# Side-chain changes in a nanobody directed at a nuclear transport factor 2 family protein

The target was a nuclear transport factor 2 family protein from Rhizobiaceae, or possibly one domain of it: MSPITDGIRAAISARHYLMKEAFASGDPDLIANHYYTKDAWVFGDQDQTWKGSDAIRELYAGVVGTYTWTSKSERIVPMGDGAIEYVIGAIHPVDDAEPTSYKIVFGWVKQGDEWLCNTQMFGFGTHF

The starting binder was a nanobody of 112 residues: EVQLVESGGGLVQAGGSLRLSCVASGILIENHVMAWYRQPPGNERDWVATIYRSDTDYADSVKGRFTVSRDNAKNTLYLQMNSLEPEDTATYYCWDLRRRIWGQGTLVTVSS

Here is the predicted structure of the unmutated complex.
Amino acid sequence: MSPITDGIRAAISARHYLMKEAFASGDPDLIANHYYTKDAWVFGDQDQTWKGSDAIRELYAGVVGTYTWTSKSERIVPMGDGAIEYVIGAIHPVDDAEPTSYKIVFGWVKQGDEWLCNTQMFGFGTHF
Amino acid sequence: EVQLVESGGGLVQAGGSLRLSCVASGILIENHVMAWYRQPPGNERDWVATIYRSDTDYADSVKGRFTVSRDNAKNTLYLQMNSLEPEDTATYYCWDLRRRIWGQGTLVTVSS
Repeated sequence: MSPITDGIRAAISARHYLMKEAFASGDPDLIANHYYTKDAWVFGDQDQTWKGSDAIRELYAGVVGTYTWTSKSERIVPMGDGAIEYVIGAIHPVDDAEPTSYKIVFGWVKQGDEWLCNTQMFGFGTHF
Repeated sequence: EVQLVESGGGLVQAGGSLRLSCVASGILIENHVMAWYRQPPGNERDWVATIYRSDTDYADSVKGRFTVSRDNAKNTLYLQMNSLEPEDTATYYCWDLRRRIWGQGTLVTVSS
């Protein structure tokens, strides 16, 4: 497996910091417009699907400002002008001790000079 | 008007140090994801460092020599560059992810 480049690592890492920023500021538009492509699909448990910016905004509107976000990148696999990333993510209630943890697979694509998520699947879990 | 303005570049001998500043106006950069990039002469723009609050990350080529920091009271991002090498010669840019804006850059030249 080829090592990940600094450029790919920087681009993906910046997006994970952006997610933390959006959660802290209560701003779901920051996520919808700066984390995902306009045509992105997000898949959850129980046949949940969010297609495109408006649906993704609504997905995050329920959690930003109410929870904080943490993530740990477990693996990044470069694939041409894209990458697959494996992440353990968690939302932390500001007034509740029990976080909710997710196993997440992100499909990143290069769109112009930015790297954005085009495809995501998540399910509950704390490790791969 | 939202602007990022870099300063502190110049000519320095190898082994020397410089501190770059990036002053933001028209926005507060507290709690923004900010970064430094550099563009060596005739080359593409390369990532140098990222900062979000107290979290920092660095390109392997500068790790241990460069430090990114922020002074929220001055609305300013810094890059402390130590043990400079000729390969560090580049125009250095600051970047705000949220606003998708770059500064105009400041030139650093490291001589042998």

The site centred on a target helix that presented A10, A14, Y17 and L18 between charged residues, with D6 and R9 at one end and K20 and E21 at the other. The nanobody's CDR1 and CDR2 loops gathered around target Y17, its framework met the start of the helix, and CDR3 reached target D27, L30 and E114. Numbering is sequential along each chain and follows no antibody scheme.

All structures and outcomes were computed predictions, and none was measured in a laboratory. Each design was made from, and compared with, the best one so far, called the parent sequence.

## N31→Y, R98→P and R100→Y

The first design combined N31→Y, R98→P and R100→Y, and was predicted to be a looser binder than the parent sequence. Binder R98 had formed salt bridges with target E21 and D27, and binder R100 with target E114. The nanobody now adopted a different pose, with P98 against target I91 and T100, and its Y100 against target W50, L59 and F122. The lost charges had probably helped to hold the original orientation.

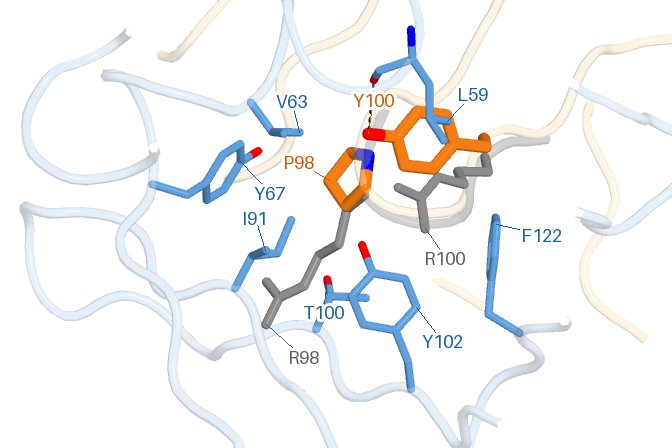
R100→Y and R98→P near target L59, I91, Y102 and F122, with the old binder laid onto the new pose (old side chains gray, new ones orange, target residues blue). These views use one predicted model apiece and draw its polar contacts as dashes; the text goes by what most predictions agree on, which may be fewer bonds.

## V33→I and R100→S

For V33→I with R100→S, the computed consequence for complex formation was a large loss. Binder V33 had rested against target Y17, and the new design could not be placed reliably. Isoleucine may have crowded that ring, while serine could not replace the salt bridge to target E114.

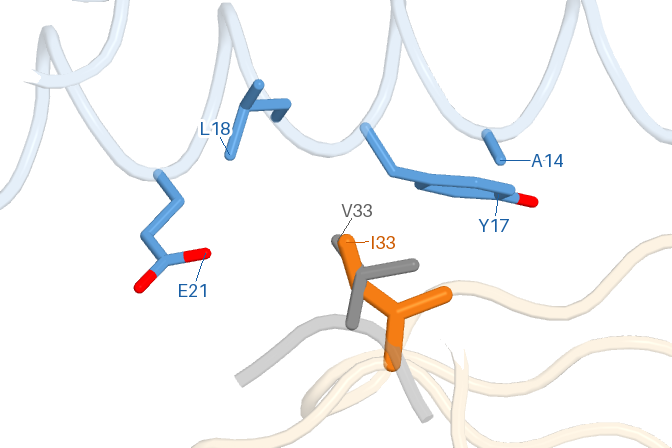
V33→I beside target A14, Y17, L18 and E21.

## W95→D and R100→H

What W95→D and R100→H did to predicted binding was weaken it greatly. No dependable pose emerged. Binder W95 had only grazed target R15, so it may have mattered more as a support for CDR3. Histidine, short and mostly neutral, was probably a poor partner for target E114.

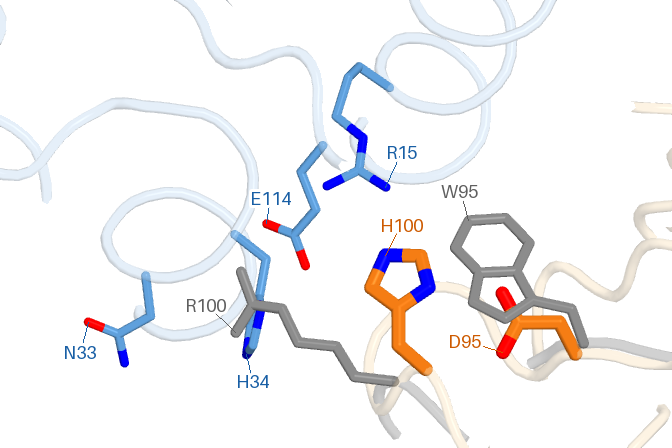
R100→H and W95→D with target R15, N33, H34 and E114.

## H32→K, Y52→F and D57→E

When H32→K, Y52→F and D57→E were evaluated, the result was a looser predicted binder than the parent sequence. Binder K32 leaned on target E21, binder F52 kept the tyrosine's contacts, and binder E57 retained a salt bridge to target R9 while adding a hydrogen bond to S13. Elsewhere, binder D60 lost its bridge to target R9, and binder R100 left target H34. These losses may have outweighed the gains, although no single change could be blamed.

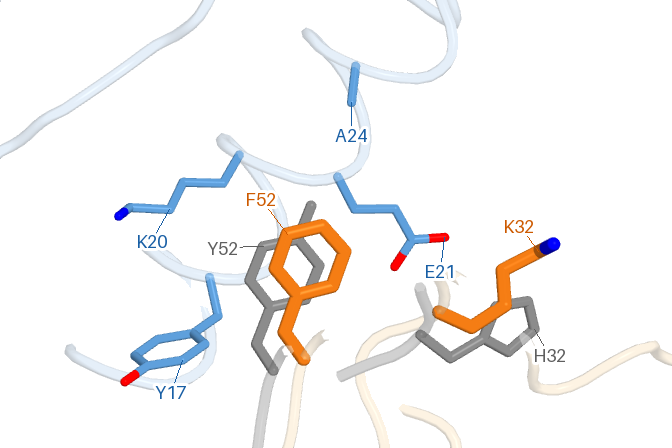
Y52→F and H32→K beside target Y17, K20, E21 and A24.

## Y52→G, D55→T and D57→Y

Together, Y52→G, D55→T and D57→Y brought a large loss in modelled complex formation. The pose became uncertain. Glycine removed the ring that had covered target Y17, K20 and E21, and tyrosine removed a charge paired with target R9; either could have been costly.

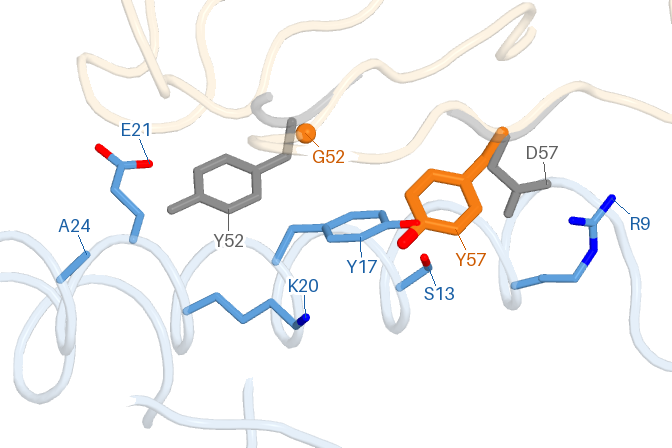
Y52→G and D57→Y, laid onto the earlier pose, near target R9, S13, Y17 and E21.

## Y52→Q

On its own, Y52→Q greatly weakened predicted binding. It left no credible arrangement of the chains, suggesting that a flexible polar amide could not replace a broad aromatic face against target Y17 and the aliphatic stems of K20 and E21.

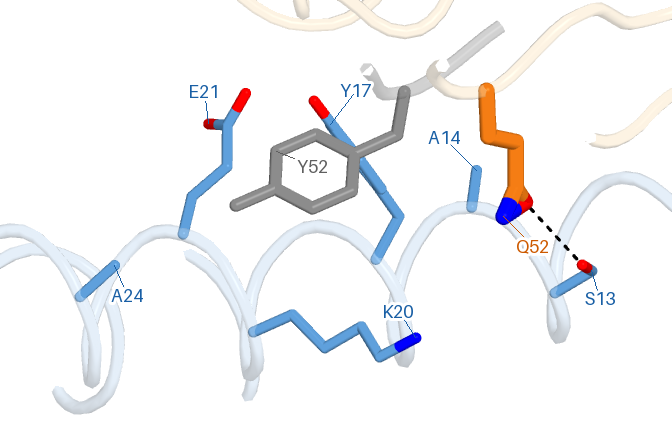
Y52→Q facing target Y17, K20, E21 and A24.

## Y52→H and R53→M

The design carrying Y52→H and R53→M was expected to bind far more loosely than the parent sequence. Its position on the target was unresolved. Binder R53 had made only marginal contact with target A24, so the smaller, more polar ring at position 52 was a plausible cause, though it was not isolated.

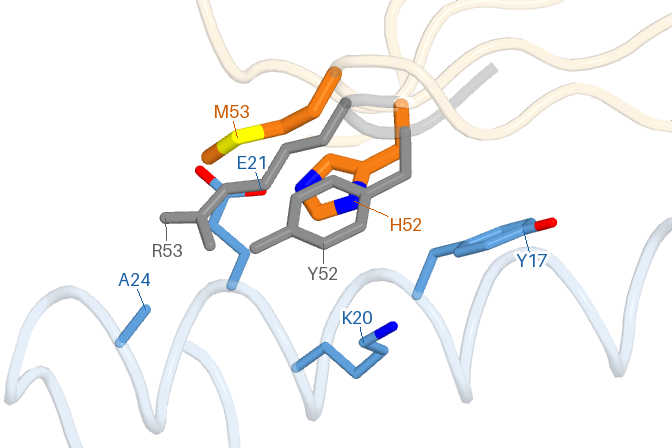
Y52→H and R53→M with target Y17, K20, E21 and A24.

## D55→Y, Y58→N and L97→R

The predicted consequence of D55→Y, Y58→N and L97→R was a large loss of binding. No trustworthy complex remained to inspect. Binder L97 had occupied a nonpolar patch at target A14 and L18, which would probably suit arginine poorly. The other changes may have disturbed contacts with target Y17 and R9.

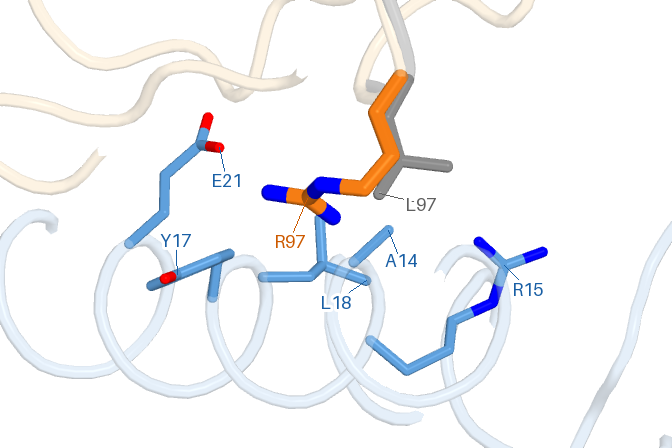
L97→R, laid onto the earlier pose, near target A14, R15 and L18.

## Y52→F and R100→K

What Y52→F and R100→K did to predicted binding was strengthen it. Binder F52 kept its hold on target Y17, K20 and E21 and added A24, a contact suited to a less polar ring. Binder K100 preserved the salt bridge to target E114 but gave up target N33 and H34. Nearby, binder T56 gained a backbone hydrogen bond to target Y17. Neither change could be credited alone, and both entered the parent sequence.

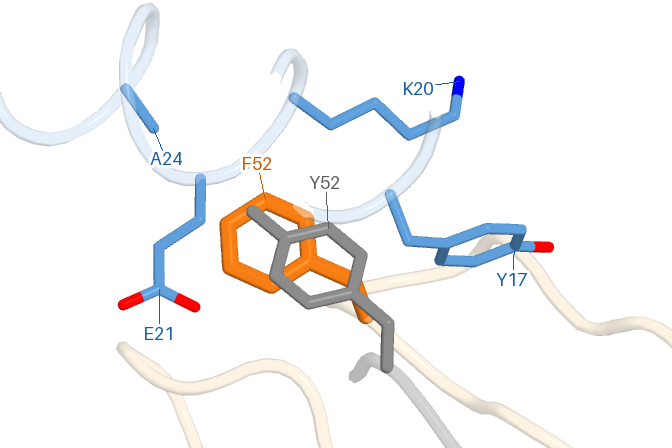
Y52→F beside target Y17, K20, E21 and A24.

## I51→K and F52→P

With I51→K and F52→P, the nanobody was a far looser predicted binder than the parent sequence. It found no reliable pose. Proline removed the aromatic contact with the target helix and may have distorted CDR2, while lysine put a charge at a position that had only skimmed target Y17.

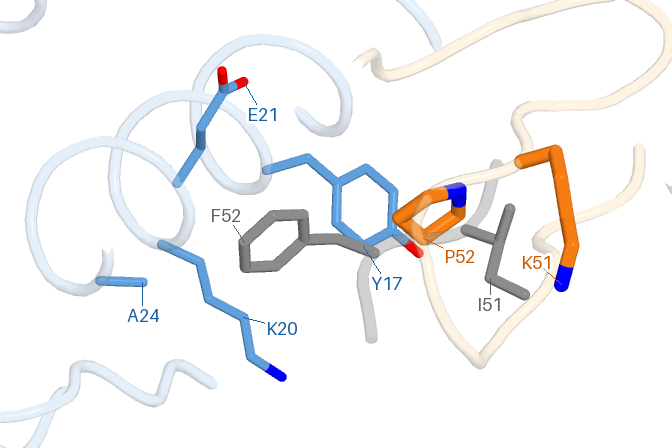
F52→P and I51→K near target Y17, K20, E21 and A24.

## D55→E

For D55→E, the computed effect on complex formation was a large loss. The longer acid kept the salt bridge to target K20 but left Y17. Binder T56 also lost its backbone bond to target Y17, and binder F52 its contact with target A24, suggesting that one extra methylene had shifted the loop in this background.

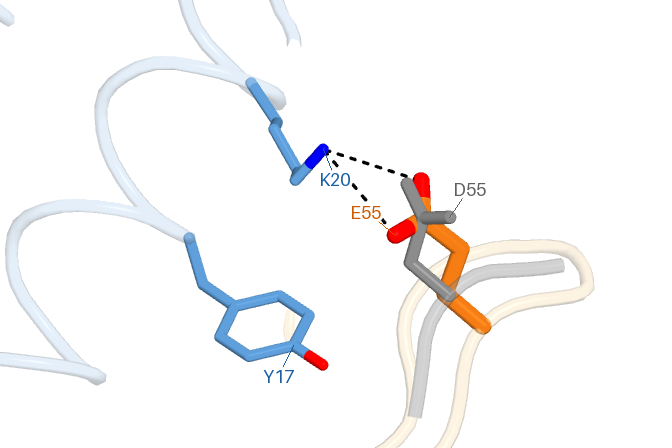
D55→E with target Y17 and K20.

## D57→G

The change D57→G sharply weakened predicted binding. In the parent sequence, the aspartate had formed a salt bridge with target R9, hydrogen-bonded to S13 and lain against Y17. Glycine offered no side chain for these tasks and may have loosened the loop, consistent with the absence of a well-defined pose.

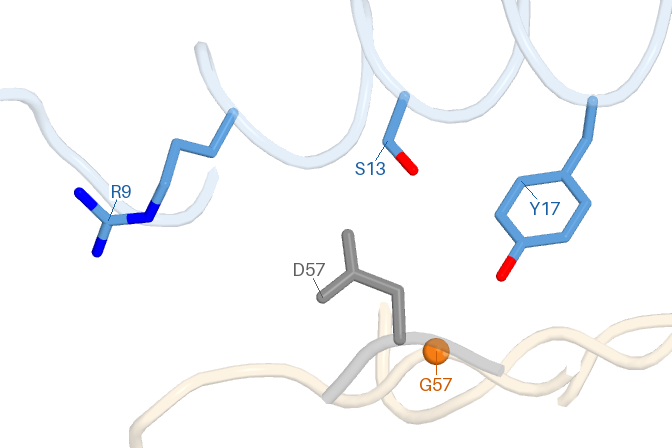
D57→G with target R9, S13 and Y17.

## V33→A, D55→E and R99→N

Evaluated together, V33→A, D55→E and R99→N gave a looser predicted binder than the parent sequence. Binder A33 kept its contact with target Y17 and its backbone bond to E21, but no longer nestled against E21. Binder E55 again held target K20 without Y17, and binder L97 lost target L18. Neither residue at binder position 99 made steady contact, so thinner packing along the helix was the likelier explanation.

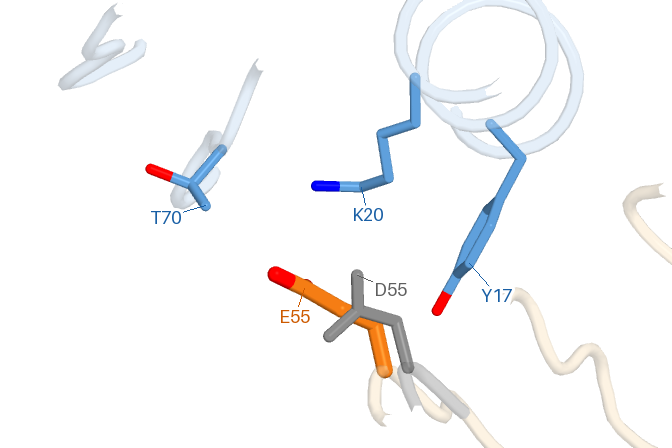
D55→E near target Y17, K20 and T70.

## N31→Q and R98→Y

The modelled consequence of N31→Q and R98→Y was a large loss of binding. Binder position 31 remained peripheral. Binder Y98 lay against target L30 and H34 but could not reproduce the arginine's salt bridge to target E21, which suggested that charge mattered more here than aromatic surface.

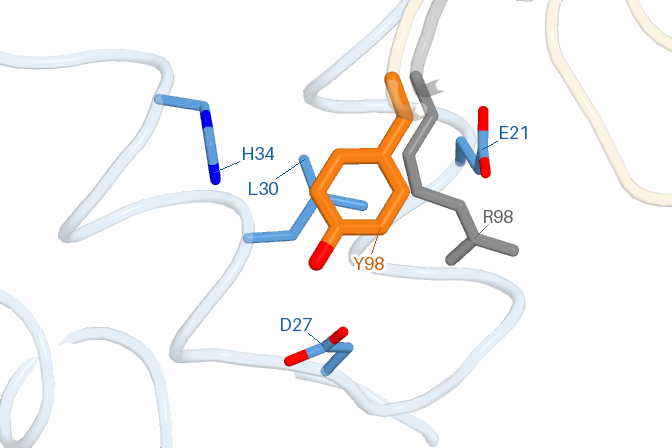
R98→Y among target E21, D27, L30 and H34.

## I51→T

What I51→T did to predicted binding was strengthen it greatly. Both side chains only brushed target Y17, so the contacts did not explain the gain. An effect on the conformation of CDR2 was possible but unproven. T51 was carried into the parent sequence.

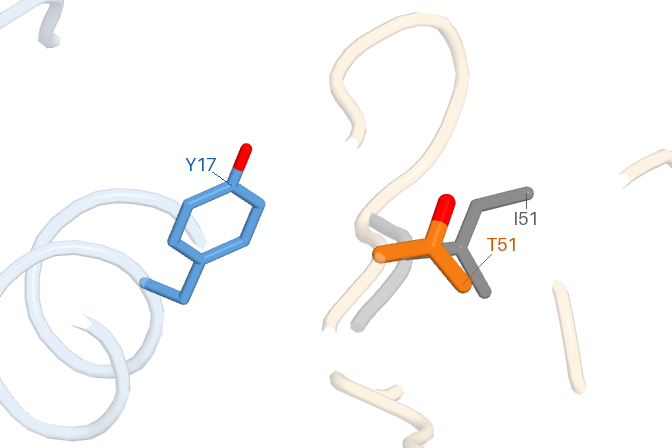
I51→T near target Y17.

## F52→M and L97→I

The design with F52→M and L97→I was predicted to bind far more loosely than the parent sequence. It could not be positioned with any certainty. Methionine is hydrophobic but lacks the flat ring that had spanned target Y17 to A24, a likely cost, although this design did not separate it from the change facing target A14 and L18.

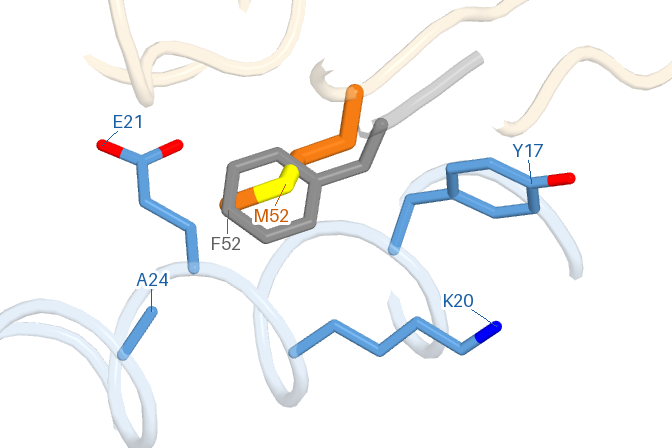
F52→M facing target Y17, K20, E21 and A24.

## V33→A, D55→E and L97→I

For V33→A, D55→E and L97→I, the predicted consequence for complex formation was a gain. Binder A33 stayed against target Y17, binder I97 retained target A14 and L18, and binder E55 now reached both target Y17 and K20. Binder T50 and D57 gained hydrogen bonds to target S13 and Y17, respectively, although D57 lost its bridge to target R9.

V33→A and D55→E had earlier fared worse alongside R99→N. The presence of T51 or I97, or the retention of R99, may have let the nanobody sit differently. All three changes entered the parent sequence.

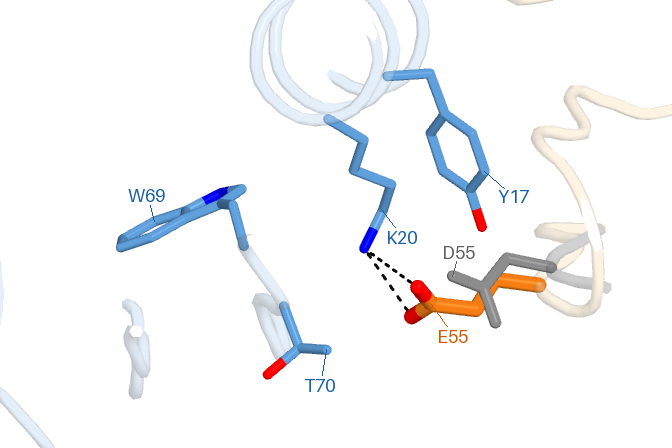
D55→E with target Y17, K20, W69 and T70.

## E55→T and A59→H

The pair E55→T and A59→H greatly weakened computed binding. Binder T55 still touched target Y17 and K20 but could not form the salt bridge. Binder H59 gained a hydrogen bond to target D6, yet neighbouring binder D60 lost its bridge to target R9, and CDR2 lost hydrogen bonds to target S13 and Y17. The new contact apparently did not compensate.

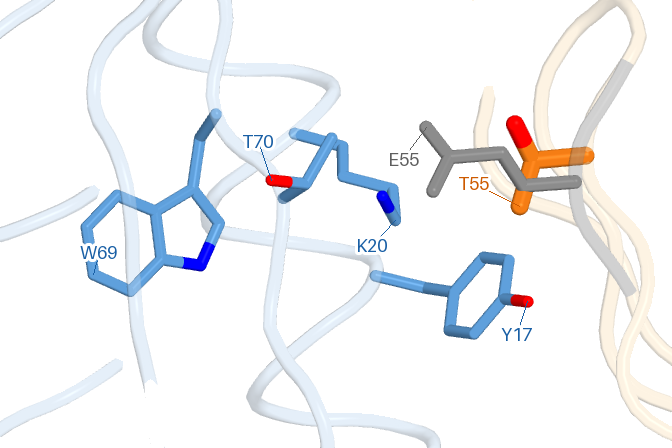
E55→T with target Y17, K20, W69 and T70.

## F52→N

With F52→N alone, the nanobody was a far looser predicted binder than the parent sequence. No convincing pose remained. Like glutamine before it, the polar amide probably could not supply the ring's broad contact with the target helix.

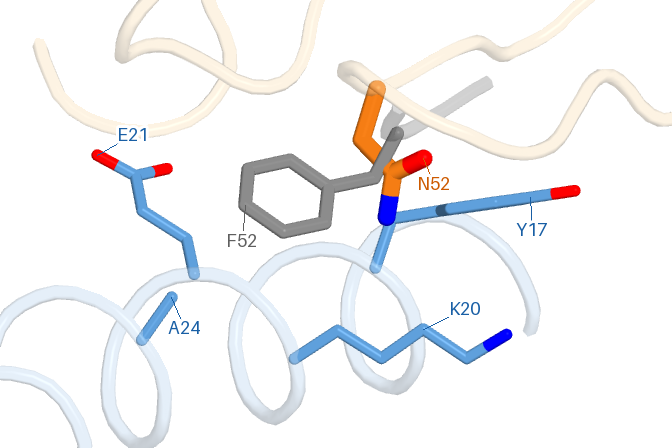
F52→N beside target Y17, K20, E21 and A24.

## V33→A, I51→T, Y52→F, D55→E, L97→I and R100→K combined

The best design carried these six changes. It was predicted to bind far better than the starting nanobody, and its interface was modelled with confidence.

Its sequence was: EVQLVESGGGLVQAGGSLRLSCVASGILIENHAMAWYRQPPGNERDWVATTFRSETDYADSVKGRFTVSRDNAKNTLYLQMNSLEPEDTATYYCWDIRRKIWGQGTLVTVSS

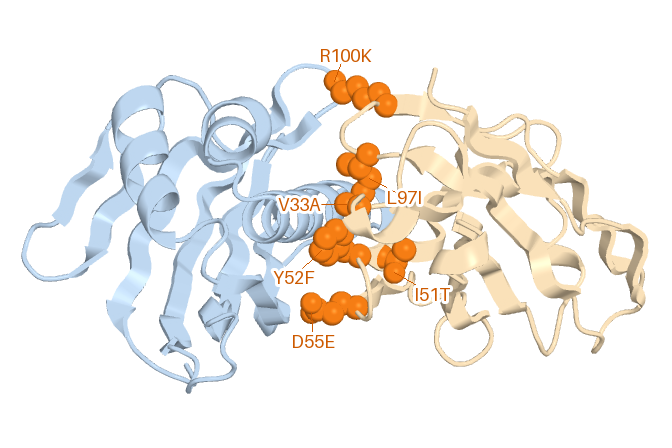
The whole final complex, with the target pale blue, the binder pale orange and the side chains that differ from the start as orange spheres.

The predictions favored a binder that enclosed target Y17 and paired with the charges around it. At binder position 52 they favored phenylalanine or tyrosine, since every design with another residue there fared far worse. Binder A33, T50, T56 and D57 completed the enclosure, with aspartate preferred at 57 and threonine preferred at 51 despite its minimal contact. A branched aliphatic residue at binder position 97 covered target A14 and L18, while binder W47, never varied, covered target R9 and A10.

Around this core, the favored design had arginine at 98 for target E21 and D27, a positive residue at 100 for target E114, and the unvaried D60 for target R9. It also had an acid at 55 for target K20, whose preferred length depended on the surrounding sequence. The predictions argued against losing the ring at binder position 52 or placing glycine at 57. On the weaker evidence of combined changes, they also argued against putting a charge at 97 or removing one from 55, 98 or 100.